# Designing a minibinder against an OmpA family protein

The target is an OmpA family protein from *Lampropedia aestuarii*.

Target sequence: MVKMYKLFAVAGMSLSLCACALFEQKPQEAAVAEEVVQTSAVDWQSQIPPSEKYSVVRTDRGLTIRSDAAATFRVGRADLLEQSAGFFDEVAVILNETVPADKQILIAGHTDNVGAKSTNVRLSLKRAEAVMAALSSRGVDASRMQAKGFGFDEPIADNRTKEGQALNRRVEITILGQKASPQCRCMAFE

Starting binder: PPVFSAADYAALDYLDESEFLRLYDALMASWRERNGRDVDPDNASEQDYDDFDDEVDRMKALA

Co-folded model of the target and the binder:
Amino acid sequence: MVKMYKLFAVAGMSLSLCACALFEQKPQEAAVAEEVVQTSAVDWQSQIPPSEKYSVVRTDRGLTIRSDAAATFRVGRADLLEQSAGFFDEVAVILNETVPADKQILIAGHTDNVGAKSTNVRLSLKRAEAVMAALSSRGVDASRMQAKGFGFDEPIADNRTKEGQALNRRVEITILGQKASPQCRCMAFE
Amino acid sequence: PPVFSAADYAALDYLDESEFLRLYDALMASWRERNGRDVDPDNASEQDYDDFDDEVDRMKALA
């Protein structure tokens, strides 16, 4: 059901009664702040520019910017390649100028399935921390960011192929999109 | 346990990432055994990794 709010006009009277005169007592400041945040979140997603340096996908956690580990880090290490500077320049602009400042950011490192679990978790965490430092040095507020290493626990492609392994060796920068709690009362009561 | 040389450490510089990690873990397991560390890779401490990364640098310089 797409727009159930009109349902209250059932018999040409306001069934709704109920709803609320009462129903109306919304915490106005919270409702307003919440409404602004949701509007901003929707509008900003269409303003992310395309680039050859990353892909943008929607995941369970939110809108996610992905970059290949091979374009970003030295092989088997968390040291950033000089060529990755342009990627971080572009992402920092997105995070500072397009994404609402109250959005939290998860920086996640991922590996393919080769090597010990502990080695891969450590490497992926160190890589996420290097990304966070690179963005922080470009003015992204560190309080907005969290780094996590997932090792090989979250593949996006088939680790049985070299192509799938290359896709799994990646960093993800997710703008966490949880959370709107619209004040139902506010809307219903007009 | 496999015997590894300085040339095996130097080979890390010429591998793709999957082969890098495979060799790195094998080198580290041998190093942990020789240095009285827990050989279970899931029990490796951050200090074990830091000390082993220093060993990698030392061994590559000998190659």

All structures and outcomes here are computed predictions, with no experimental confirmation.

## Helix 2 and the start of helix 3

The first mutant changes the binder's F to Y at position 20, L to I at 21, R to L at 22 and D to N at 42. Predicted affinity turns out higher, and it becomes the running best. On helix 2, Y20 keeps an aromatic ring against target V75 and G76, while position 21 shifts from target L123 to T119. L22 meets target V114 as the arginine did, plausibly a better match for that nonpolar side chain. Loop position 42 still only grazes target K117 and S118, and binder D25 stops packing against target G115 and A116. No single change can be credited.

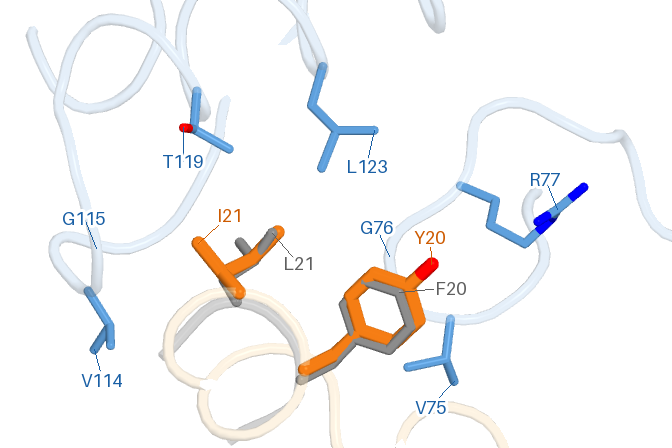
L to I at 21 and F to Y at 20 (old side chains gray, new orange), with target V75, G76, T119 and L123 in blue. Here and below, any dashes link polar atoms that lie close in one sampled model; the discussion ignores those that don't recur across predictions.

Swapping I to M at position 21, P to F at 41 and Y to F at 49 is expected to give a weaker binder, so the running best stays. M21 reaches target N120 and L123 as well as T119, and F41 keeps the proline's contacts with target A116 and S118. F49, on helix 3, still packs against the target but loses the hydrogen bonds to its S118 and T119. The missing hydroxyl is a likely cost.

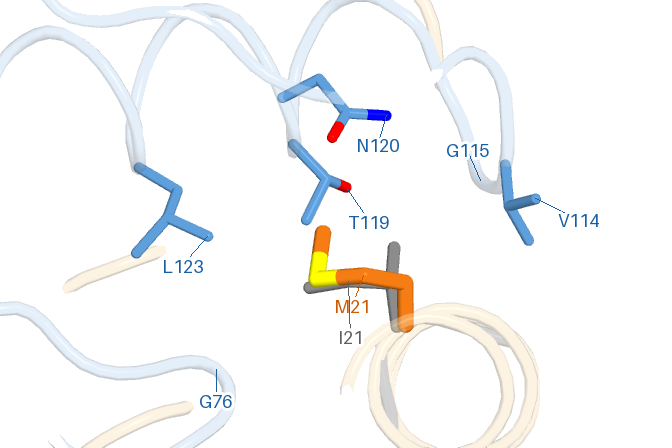
I to M at position 21, with target T119, N120 and L123.

The sequence with P to A at position 41, Y to E at 49 and D to E at 50 is modelled to bind far more loosely and is dropped. E49 forms a salt bridge with target R122 but gives up target S118 and T119. E50 loses its own bridge to that arginine, A41 leaves target A116, and binder E46 loses its bridge to target K126. A new charge pair apparently cannot make up for so much lost contact.

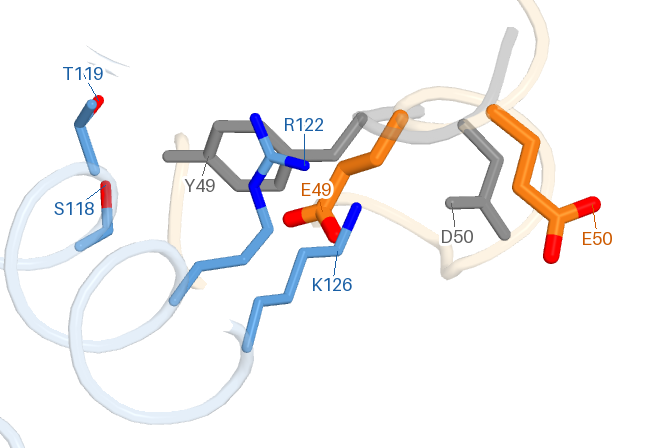
Y to E at 49 and D to E at 50, with target S118, T119, R122 and K126.

## The loops and the rim

For L to K at position 15, D to N at 16 and N to D at 42, the prediction is about the same binding, and the changes are not kept. These loop residues only skim the target: 15 and 16 near its V75, and 42 near its K117 and S118. N16 loses a faint touch on target K162. Such light contacts seem to tolerate this mix of charge changes.

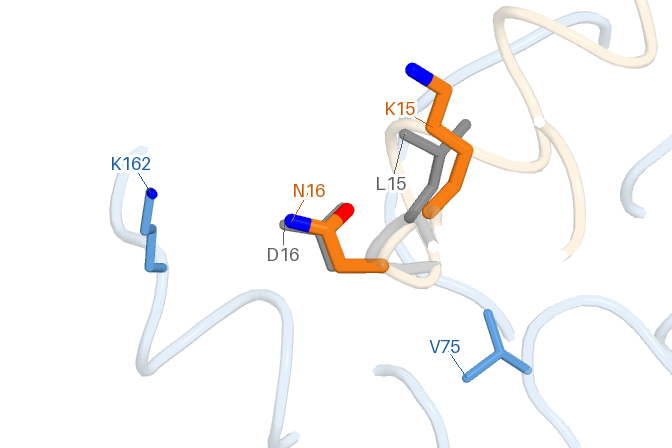
D to N at 16 and L to K at 15, with target V75 and K162.

After A to E at position 7, M to L at 28 and V to P at 39, predicted binding improves, and all three are carried forward. E7 and P39 make no lasting target contact, and L28 only brushes target T119. However, binder N42 now hydrogen bonds to the backbone of target K117 and S118. Proline restricts backbone motion, so P39 may hold the loop in a useful shape, though its effect is not isolated.

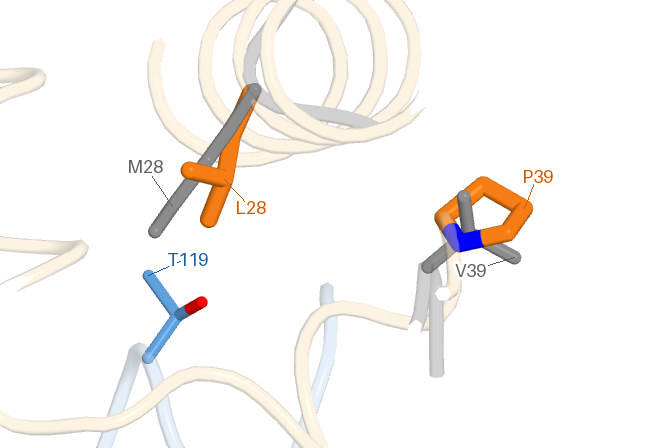
M to L at 28 and V to P at 39, with target T119.

Following P to L at position 1, L to R at 23 and E to H at 55, computed affinity is essentially unchanged, and the running best stands. None of these positions holds a target contact before or after. Binder N42 gains some packing against target S118, without evident benefit.

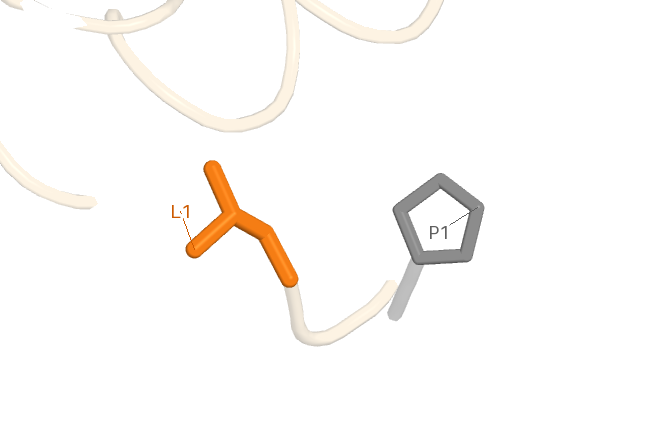
P to L at position 1, with the old binder overlaid on the new pose and no target residue near enough to draw.

## Position 17 and the target's basic residues

Changing E to D at position 17, Y to L at 49 and D to T at 50 is predicted to leave a much weaker binder, which is set aside. D17, on helix 2, keeps the hydrogen bond to the target's G76 backbone, the salt bridge with its R127 and the packing against its R169. The visible losses are on helix 3. L49 retains target R122 but not S118 or T119, and neutral T50 cannot form a salt bridge with that arginine. This again suggests that tyrosine's reach and hydroxyl matter at 49.

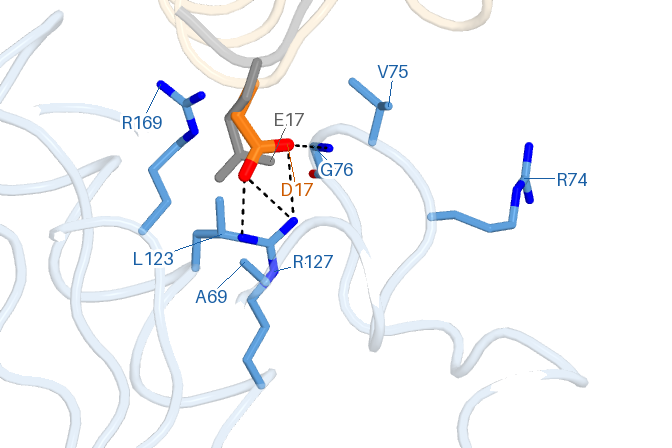
E to D at position 17, with target G76, R127 and R169.

A mutant with E to V at position 17, E to D at 46, Y to R at 49 and D to Y at 50 binds far more loosely in the prediction and is discarded. Its placement on the target is too uncertain to read new contacts. The old residues supplied salt bridges to target R122, K126 and R127, so removing acids and adding an arginine plausibly clashes with this positive surface.

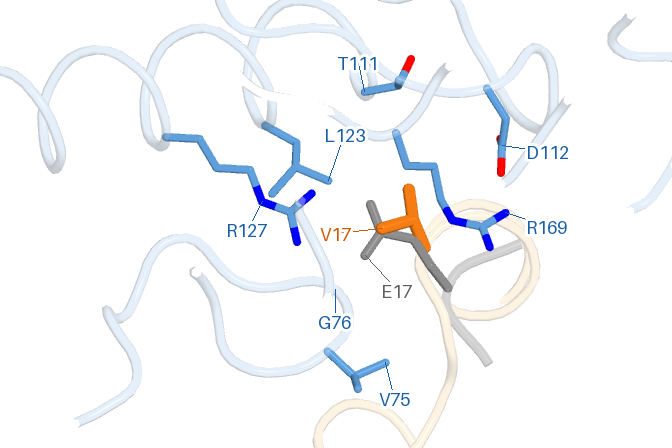
E to V at position 17, with target G76, R127 and R169.

With E to D at position 17, Y to S at 20, P to G at 41 and N to E at 42, modelled binding deteriorates sharply, and nothing is kept. D17 actually adds a salt bridge with target R169. But small S20 cannot cover target V75 and G76, and G41 and E42 let go of target A116 through S118. Binder I21 also slips from target T119 to L123, and binder E46 loses target K126. The damage appears spread across the interface.

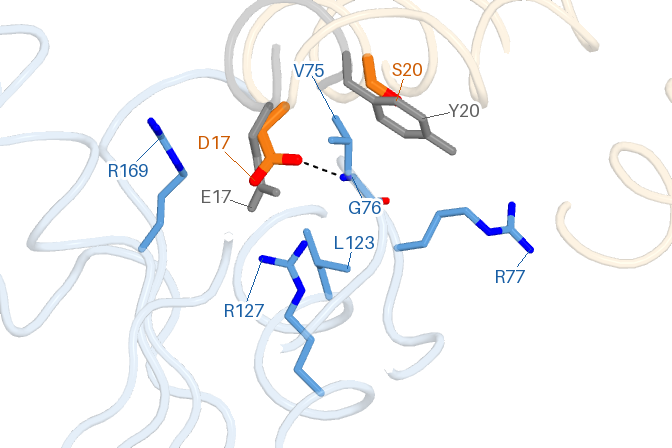
E to D at 17 and Y to S at 20, with target V75, G76, R127 and R169.

## The outer surface and the contact face of helix 2

Next come P to L at position 1, A to R at 11 and R to L at 32. The predicted call is enhanced binding, making this the running best. None of these positions has a stable target contact in either form, so the contacts do not explain the gain. L1 also appeared in an earlier mutant with no net effect.

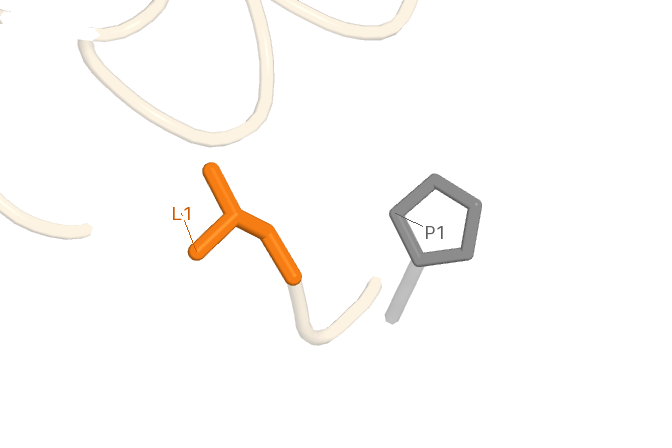
P to L at position 1, with the old binder superimposed on the new pose and no target residue in drawing range.

Predicted affinity following Y to H at position 20, L to I at 22 and D to G at 25 is lower, so the running best holds. H20 still lies against target V75 and G76, and I22 against target V114. G25, having no side chain, loses the hydrogen bonds to the target's A116 backbone and T119, and binder S18 loses its bond to target R169. These losses are a likely cause, and glycine may also loosen the helix.

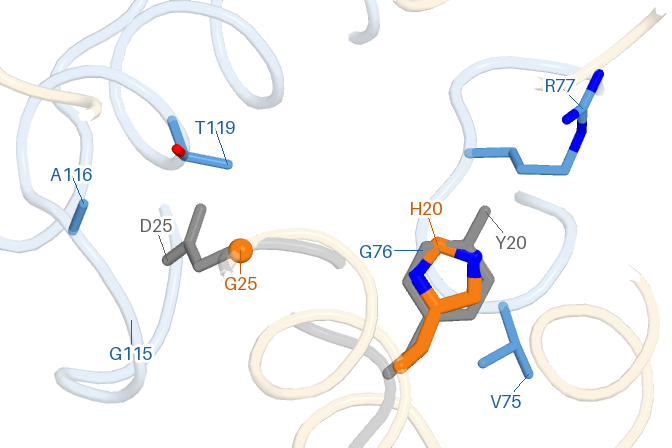
Y to H at 20 and D to G at 25, with target V75, G76, A116 and T119.

Swapping L to E at position 15, E to P at 17 and D to E at 25 is expected to weaken the binder, and the changes are dropped. E15 remains marginal, while E25 preserves the aspartate's hydrogen bonds and adds packing against target G115 and A116. P17 rests against target V75 and R169 but loses the polar links to target G76 and R127. Binder S18 again loses its bond to target R169. Position 17 is the likeliest source of the decline.

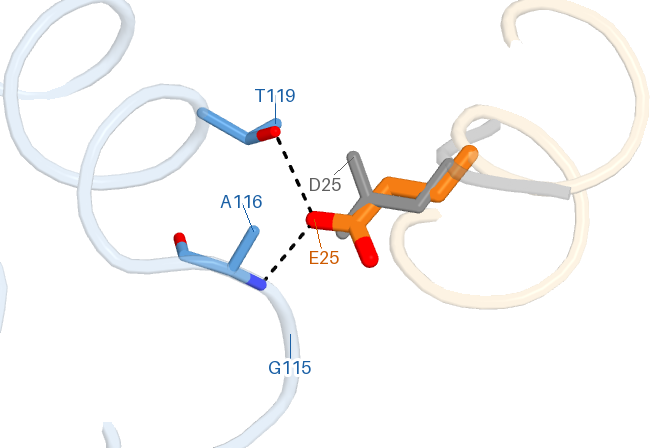
D to E at position 25, with target G115, A116 and T119.

## The salt bridges and their neighbours

The sequence containing E to S at position 17, Y to K at 24 and N to R at 42 is computed to bind far more loosely and is not retained. No reliable bound arrangement emerges. Previously, binder E17 paired with target R127, Y24 lay against target T119, and N42 bonded to the target backbone. Losing these while adding positive charge near a basic surface could account for the result.

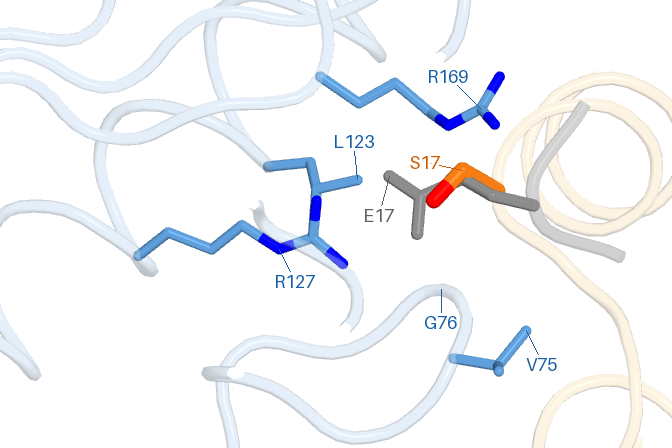
E to S at position 17, with target G76, R127 and R169.

For E to T at position 17, E to R at 46 and D to Y at 53, the prediction is greatly reduced binding, and the running best remains. Here too the binder cannot be placed with confidence. Each change removes an acid that had a target partner: R127 for position 17, R122 and K126 for 46, and R122 for 53. An arginine at 46 would probably turn attraction into repulsion.

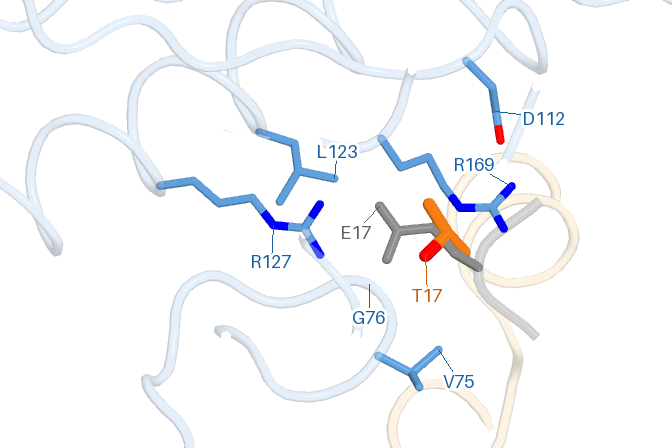
E to T at position 17, with target G76, D112, R127 and R169.

After L to K at position 15, Y to E at 20 and I to Q at 21, predicted binding falls steeply, and the mutant is discarded. K15 stays peripheral. E20 still meets target V75 and G76, but puts a charge where a ring covered a nonpolar patch. Q21 hydrogen bonds to target T119 and touches N120, while binder Y49 loses a bond to that same threonine, perhaps through competition. Binder S18 also loses its bond to target R169, and binder E46 its packing against target R122.

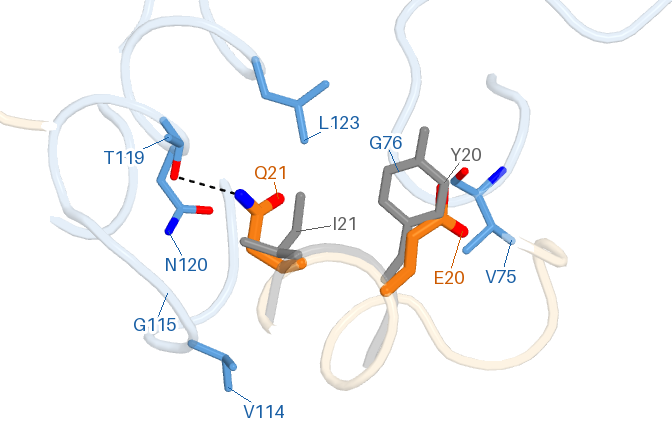
I to Q at 21 and Y to E at 20, with target V75, G76, T119 and N120.

Following D to N at position 16, E to D at 17, L to M at 22 and D to P at 53, modelled affinity turns out far lower, so none is kept. D17 and M22 retain their predecessors' contacts, and N16 stays at the rim. P53 loses the salt bridge with target R122, and binder E46 loses its packing there and its bridge to target K126. Proline may distort helix 3, and added packing by binder I21, D25 and N42 does not compensate.

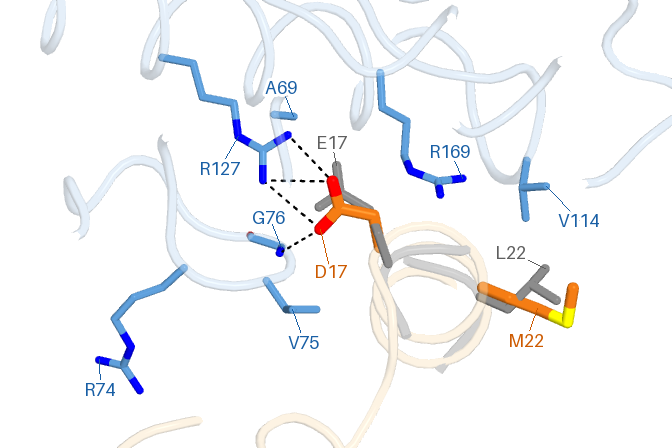
E to D at 17 and L to M at 22, with target G76, V114, R127 and R169.

Changing R to A at position 11, E to D at 17 and N to D at 42 is predicted to leave a far weaker binder, and the running best stays. D17 keeps its bond to target G76 and touches target V75, but its salt bridge moves from target R127 to R169. D42 keeps the backbone hydrogen bonds while losing packing against target S118, and position 11 remains out of contact. Every mutant carrying D17 fares far worse, which hints that glutamate's extra length matters, although that change never occurs alone.

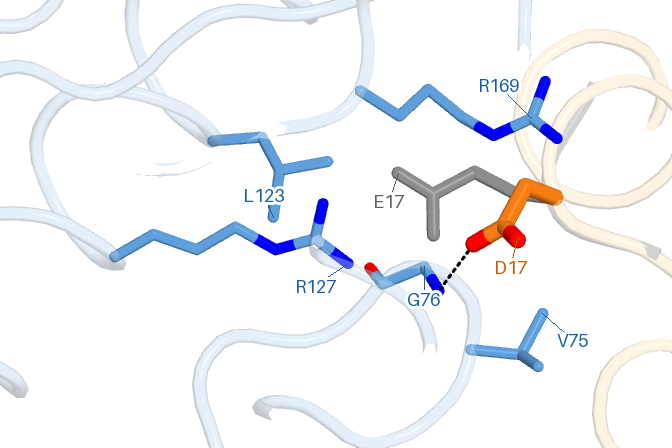
E to D at position 17, with target V75, G76, R127 and R169.

## The whole interface

The best design overall is the mutant that introduces L1, R11 and L32, inheriting E7, Y20, I21, L22, L28, P39 and N42. It is predicted to bind far better than the start, with a confidently modelled interface.

Final binder: LPVFSAEDYARLDYLDESEYILLYDALLASWLERNGRDPDPNNASEQDYDDFDDEVDRMKALA

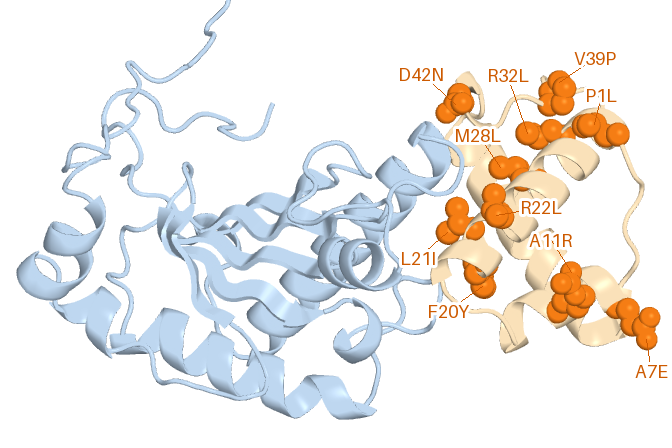
The final complex, with the target pale blue, the binder pale orange and side chains that differ from the start as orange spheres.

The predictions favor acids facing the target's basic residues: glutamate at binder position 17 for target R127, E46 for target R122 and K126, and D50 and D53 for target R122. They also favor well-placed hydrogen bonding groups. Binder Y49 engages target S118 and T119, an acid at 25 engages target A116 and T119, and binder S18 engages target D112 and R169. In the binder's loop, P41 and N42 fit along target A116 through S118, possibly helped by proline at 39.

For packing, the favored side chains are an aromatic ring at 20 over target V75 and G76, isoleucine at 21 and tyrosine at 24 against target T119, and leucine at 22 against target V114.

Because the changes come in groups, these preferences are inferences. With that caution, the predictions argue against shortening or neutralizing binder E17, replacing Y49, or making positions 20 and 21 strongly polar. They also disfavor glycine or proline at helical contact positions, and positive charge opposite target R122 and K126.